# Side-chain swaps in a nanobody against a YmaF family protein

The target is a YmaF family protein from Eubacteriales.

Target sequence: MYTKPYDCRKQKHVHEITGSTKIFNECDDCHNHRFCTVSGEAIYTNDKRDHFHEVKFHTDFSDEHFHEFCGKTSGAINVGNGKHVHFLKDFTEEEDGHKHEFQVATVIESPIDFKKH

Starting nanobody, numbered sequentially along the chain: QVQLVESGGGLAQAGGSLRLSCAASGRTSSVILYAWFRQPPGKEREFVAAGSYDMGQTYYADSVKGRFTISRDNAKNTVYLQMNSLKPEDTAVYYCAAYVFYYYDDSDYNVYWGQGTQVTVSS

All structures and binding outcomes here are computed predictions, not measurements.

## Step 1: L33->V + Y99->M

For binding to the target, L33->V + Y99->M is predicted to be detrimental. In the starting binder, L33 in CDR1 rests on target F87, and Y99 in CDR3 covers target I77 and F87. The variant has no reliable pose. A shorter side chain and a lost ring may both leave this hydrophobic patch less covered.

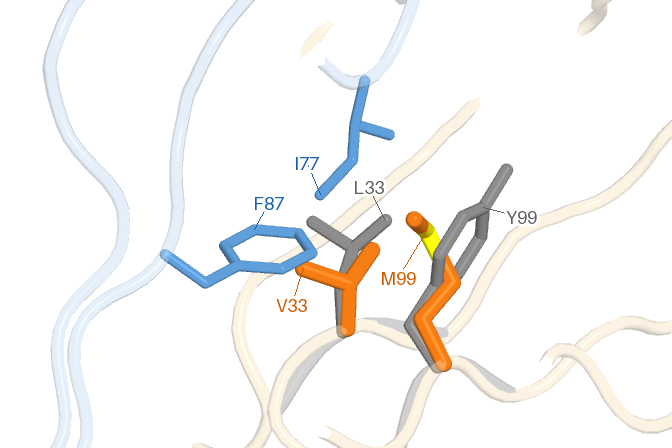
Y99->M and L33->V overlaid on the earlier pose near I77 and F87, with old side chains gray, new ones orange and target residues blue. Dashes in these pictures mark polar contacts in a single prediction; a bond that most other predictions lack is treated as absent in the text.

## Step 2: S29->T + Y59->V

The likely effect of S29->T + Y59->V is weaker predicted binding. Binder S29 in CDR1 only grazes the target, whereas Y59 in CDR2 lies against target V79 and V85 and hydrogen-bonds to the T106 backbone. The variant cannot be placed confidently. Valine's short reach is the more plausible cause, though it is not isolated.

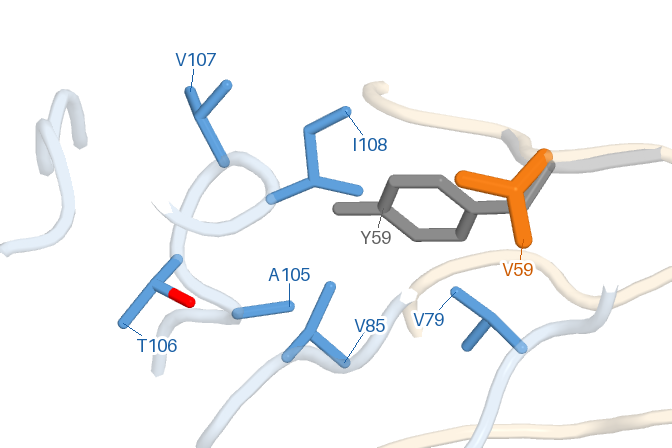
Y59->V overlaid on the earlier pose near target V79, V85 and T106.

## Step 3: Q57->N + Y99->F + F101->Y

The Q57->N + Y99->F + F101->Y variant is expected to bind less tightly than the current lead, still the starting design. Binder Q57 in CDR2 skims target A105 and V107. In CDR3, Y99 loses a hydroxyl near target I77 and F87, while F101 gains one near S74 and K89. No dependable pose emerges to show which change matters.

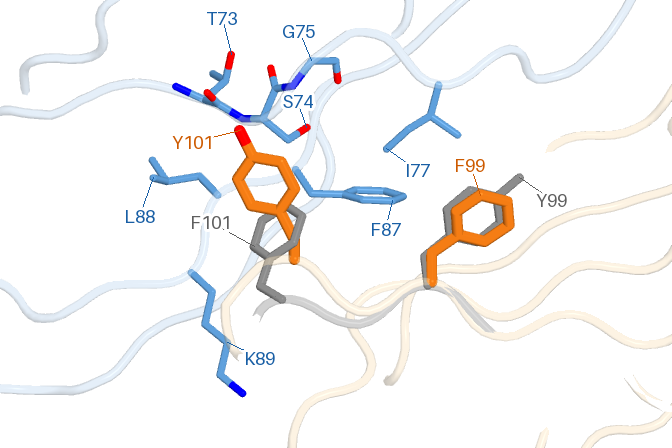
F101->Y and Y99->F overlaid on the earlier pose near target S74, I77, F87 and K89.

## Step 4: Y59->F

Y59->F is predicted to be detrimental to binding. Phenylalanine retains the ring that meets target V79 and V85 but cannot hydrogen-bond to the T106 backbone, and the pose becomes uncertain. This single swap suggests that the hydroxyl helps anchor the starting design.

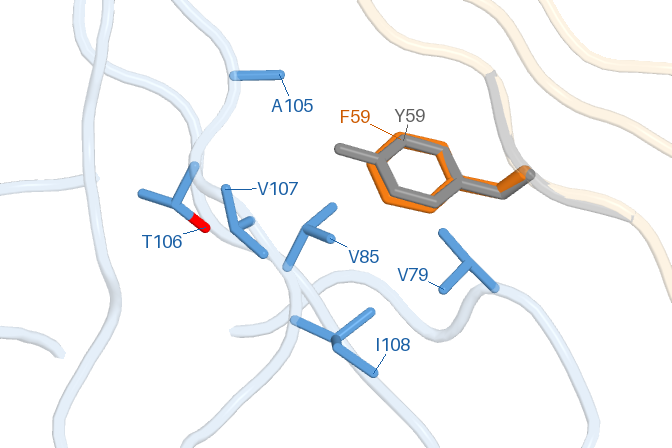
Y59->F overlaid on the earlier pose near target V79, V85 and T106.

## Step 5: Y53->Q + Y59->V

With Y53->Q + Y59->V, modelled binding gets weaker. Both CDR2 rings go: Y53 from against target Q103, and Y59 from V79 and V85. The complex is too uncertain to read new contacts. Valine at 59 again accompanies a decline, so the glutamine cannot be judged separately.

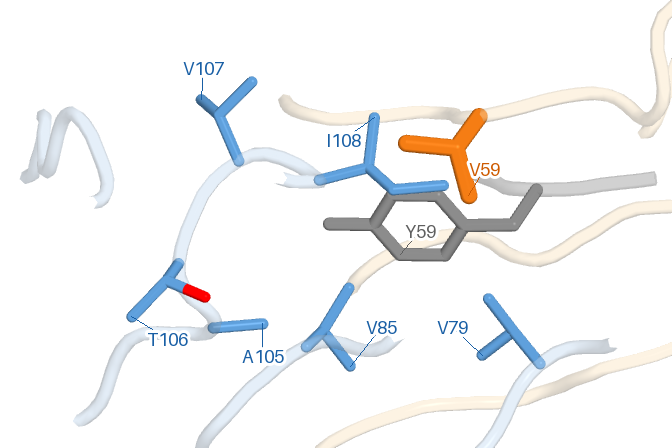
Y59->V near target V79, V85 and T106.

## Step 6: S30->G + I32->M + S107->Q

The S30->G + I32->M + S107->Q variant is predicted to bind more tightly than the current lead, and replaces it. In CDR1, G30 brushes target K89 as serine did. M32 keeps isoleucine's contacts with target F87 and Q103 but trades K89 for V104. In CDR3, Q107 meets target K72 where serine met S74. Longer, flexible side chains may fit this surface better, although no swap can be credited individually.

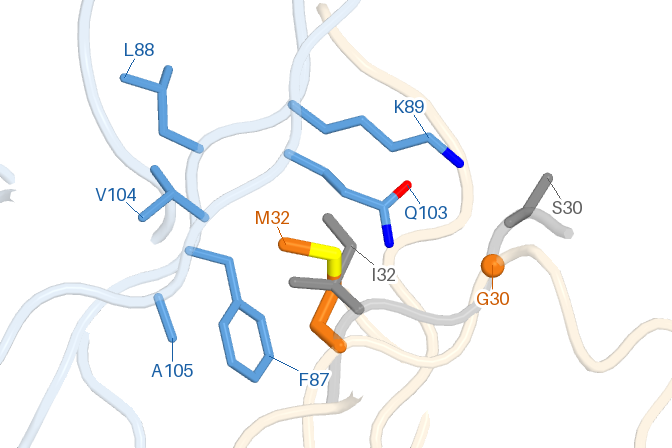
I32->M and S30->G near target F87, K89, Q103 and V104.

## Step 7: Y109->W

For binding to the target, Y109->W is predicted to be roughly neutral. Tryptophan at this CDR3 position still leans on target I77 but lacks tyrosine's hydrogen bond to the A76 backbone. Either the bond contributes little or the larger ring compensates. The lead keeps Y109.

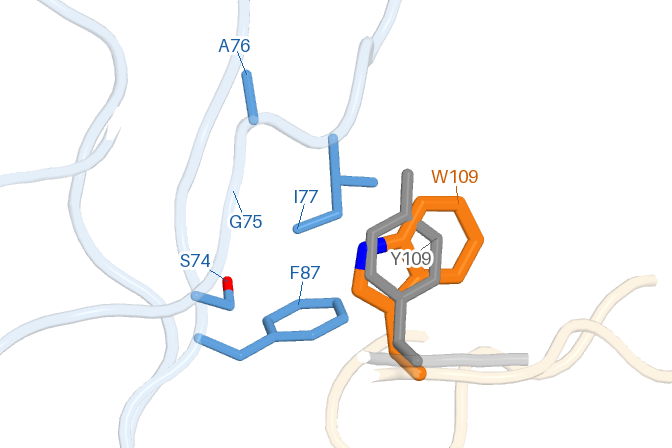
Y109->W near target A76 and I77.

## Step 8: M32->I + Y104->D

The expected effect of M32->I + Y104->D is much weaker binding, with no credible pose. The first swap reverses the methionine that touches target F87, Q103 and V104. The second replaces a CDR3 tyrosine at the fringe of target K89 and D90 with a negative charge. Repulsion from D90 could contribute, as could the reversion.

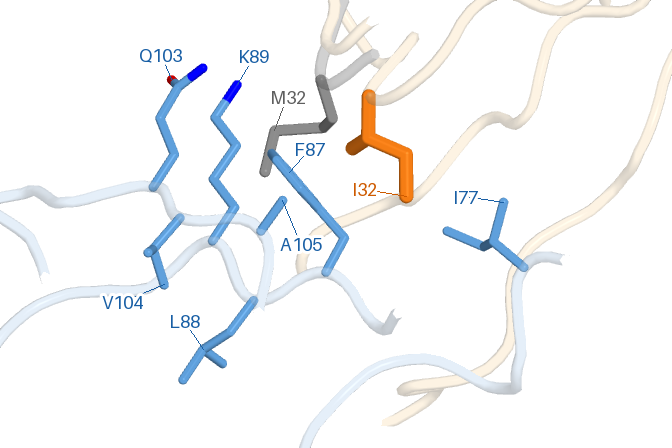
M32->I near target F87, Q103 and V104.

## Step 9: F101->L

Taken alone, F101->L is predicted to bind far more tightly than the current lead, and is carried forward. Phenylalanine contacts target S74, F87, L88 and K89, while leucine retains only F87 and K89. However, binder Y104 now reaches target F91, and binder Q107 gains T73 and L88. The smaller hydrophobic side chain probably lets the rest of CDR3 settle onto the target.

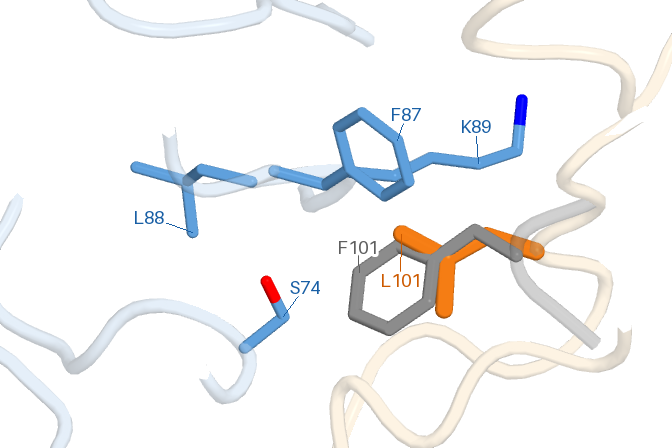
F101->L near target S74, F87, L88 and K89.

## Step 10: L33->P + Y53->S

L33->P + Y53->S is predicted to be strongly detrimental, and yields no trustworthy pose. The binder gives up the leucine on target F87 and the ring on target Q103. Serine offers little packing surface, and proline may also distort CDR1.

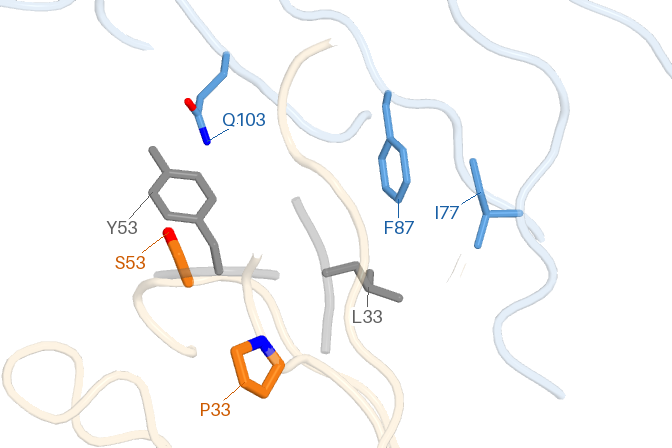
Y53->S and L33->P overlaid on the earlier pose near target F87 and Q103.

## Step 11: Y53->N + Q57->I

Under Y53->N + Q57->I, computed binding gets much weaker. Binder N53 hardly reaches target Q103, where tyrosine packed. In the lead, binder Q57 hydrogen-bonds to the target A105 backbone, whereas isoleucine cannot and only grazes A105 and T106. CDR2 thus loses both packing and a polar anchor, and either loss could matter.

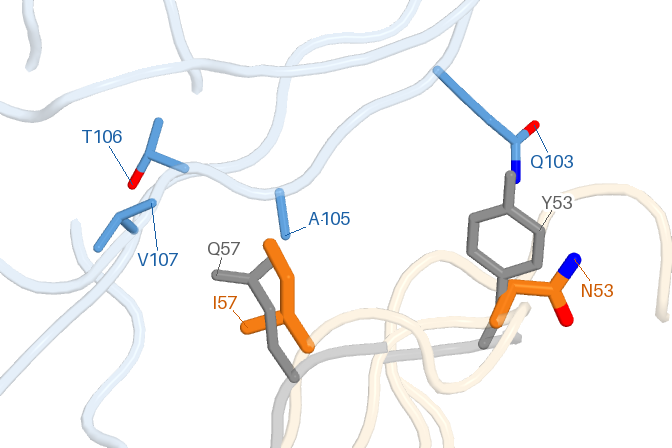
Q57->I and Y53->N near target Q103, A105 and T106.

## Step 12: L33->M + Y53->W

The L33->M + Y53->W variant is expected to bind more tightly than the current lead, and takes its place. Binder M33 stays on target F87, while W53 extends from target Q103 to V104, which binder M32 no longer touches. Binder Q57 gains packing on target A105 and a hydrogen bond to the T106 backbone. The pair appears to seat CDR2 better, but their shares are unresolved.

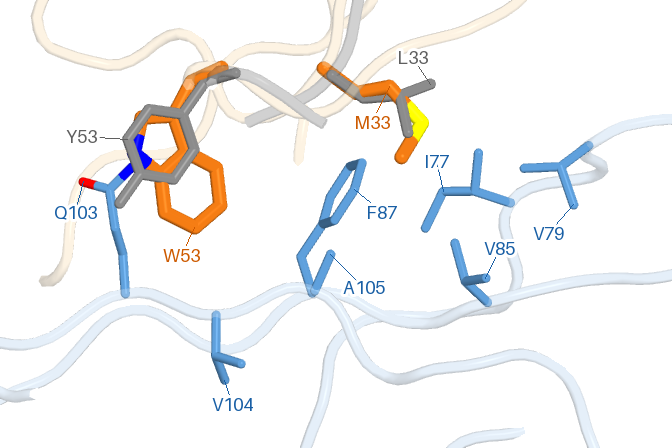
L33->M and Y53->W near target F87, Q103, V104 and A105.

## Step 13: M33->V

For binding to the target, M33->V is predicted to be highly detrimental. Valine still touches target F87, but binder Q57 loses its hydrogen bond to the target T106 backbone. The contacts only partly explain so large a drop. A short, branched side chain may underfill the space and shift the neighboring loop.

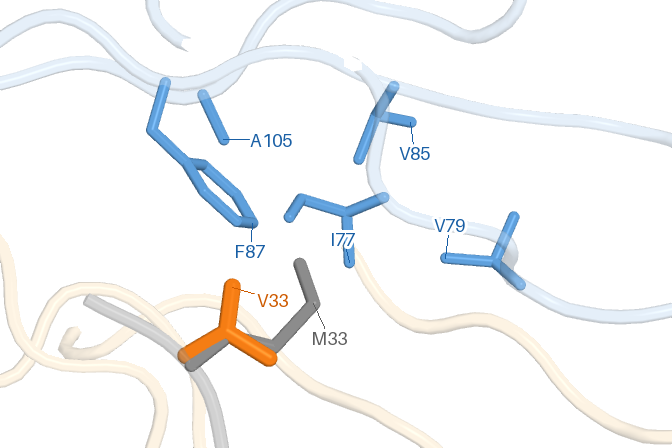
M33->V near target I77, V85 and F87.

## Step 14: Y59->M + Y109->I

The likely effect of Y59->M + Y109->I is weaker modelled binding. Binder M59 keeps target V79 and I108 but loses V85. Binder I109 keeps target I77 and F87 but loses S74 and the A76 backbone bond. Binder W53 and Q57 also shed contacts along target V104 to T106. New hydrogen bonds to target Q103 and contact between binder M33 and target V79 apparently fall short of compensating.

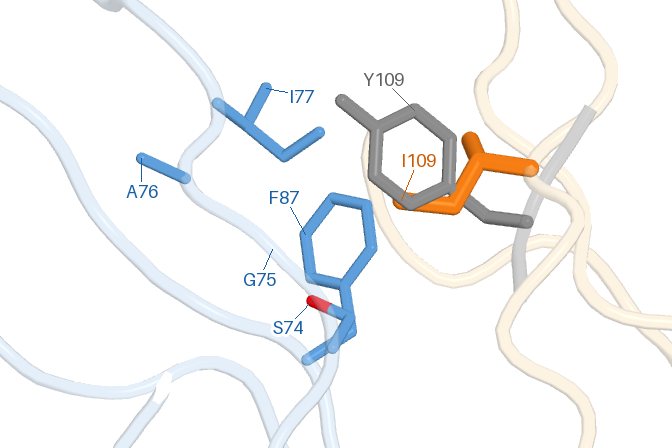
Y109->I near target S74, A76, I77 and F87.

## Step 15: M32->F + Y59->Q + Y102->N

The M32->F + Y59->Q + Y102->N variant is predicted to bind far less tightly than the current lead, and its pose is unresolved. Binder M32, against target F87, K89 and Q103, becomes bulkier, while Y102 in CDR3 has little contact to lose. Polar glutamine at 59 seems poorly suited to target V79, V85 and I108, though the cause is not isolated.

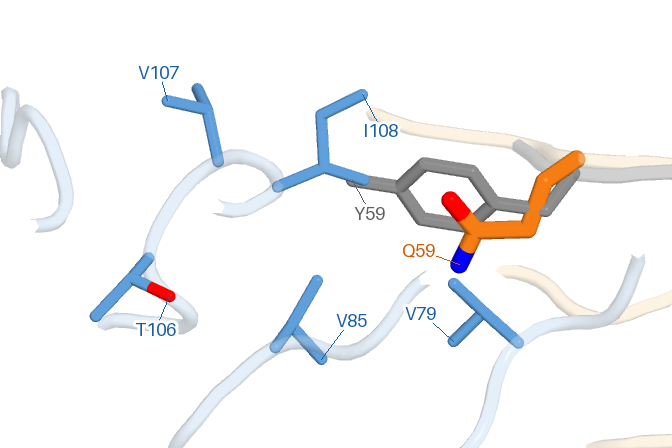
Y59->Q overlaid on the earlier pose near target V79, V85 and I108.

## Step 16: Y59->H + Y99->F + Y109->V

Y59->H + Y99->F + Y109->V is expected to harm binding severely. Binder H59 holds only target V79, losing V85 and I108. F99 preserves the contacts with target I77 and F87, as does V109, which nevertheless loses S74 and the A76 bond. Binder Q57 trades its T106 bond and A105 packing for target V107. Reduced coverage at 59 and 109 is a plausible explanation.

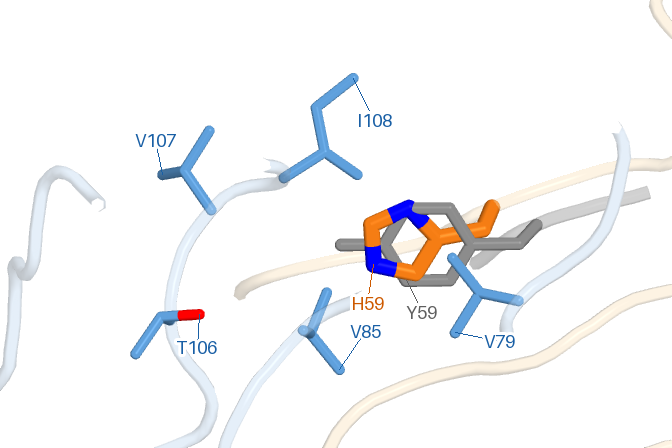
Y59->H near target V79, V85 and I108.

## Step 17: D106->I + Y109->Q

With D106->I + Y109->Q, predicted binding gets far weaker. In CDR3, I106 packs against target T73 and S74, where aspartate merely skirted K72. Binder Q109 hydrogen-bonds to target S74 but abandons I77, F87 and the A76 backbone. Other losses include binder D62's bond to target N81. The new peripheral contacts seem a poor exchange for covering the hydrophobic patch.

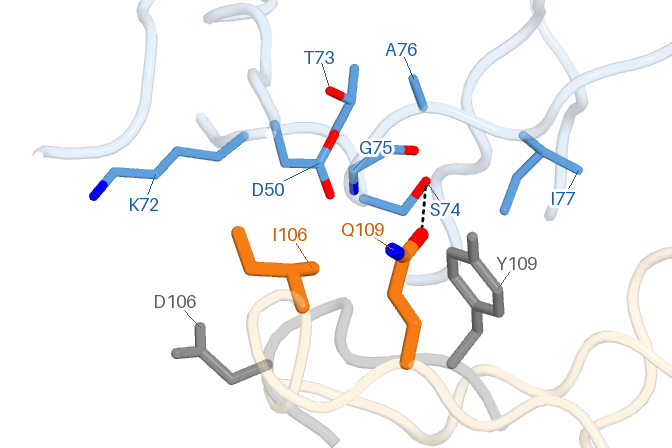
Y109->Q and D106->I near target T73, S74, A76 and I77.

## The resulting design

The best design comes from step 12 and carries S30->G + I32->M + L33->M + Y53->W + F101->L + S107->Q. It is predicted to bind far better than the start, with a confidently modelled interface.

Final sequence: QVQLVESGGGLAQAGGSLRLSCAASGRTSGVMMYAWFRQPPGKEREFVAAGSWDMGQTYYADSVKGRFTISRDNAKNTVYLQMNSLKPEDTAVYYCAAYVLYYYDDQDYNVYWGQGTQVTVSS

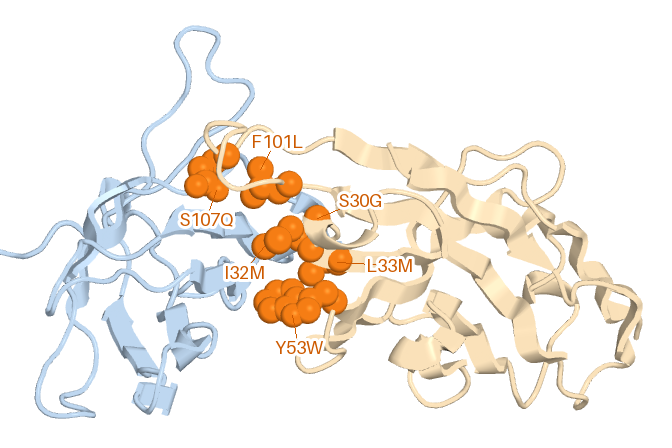
The final complex, with the target pale blue, the binder pale orange and side chains that differ from the start as orange spheres.

## What the predictions favor

The predictions favor hydrophobic cover for the target's strand residues I77 and F87, supplied by binder M32, M33, Y99 and Y109. Position 33 prefers methionine's reach to valine's, and 109 accepts either tyrosine or tryptophan. Target V79, V85 and I108 are best served by tyrosine at binder 59, with framework F47 also on V79.

Around this center, the favored design places a large aromatic at binder 53 against target Q103 and V104. Its polar anchors are binder Q57 on the target A105 and T106 backbone, Y60 and D62 on target N81, and Q107 on the target K89 backbone. At binder 101, leucine is clearly favored over phenylalanine.

The swaps to avoid on direct evidence are valine at binder 33 and, at least in the starting design, phenylalanine at 59. Other replacements at 59, smaller polar residues at 53 and non-aromatic residues at 109 also accompany weaker predicted binding, but only in combination with other swaps.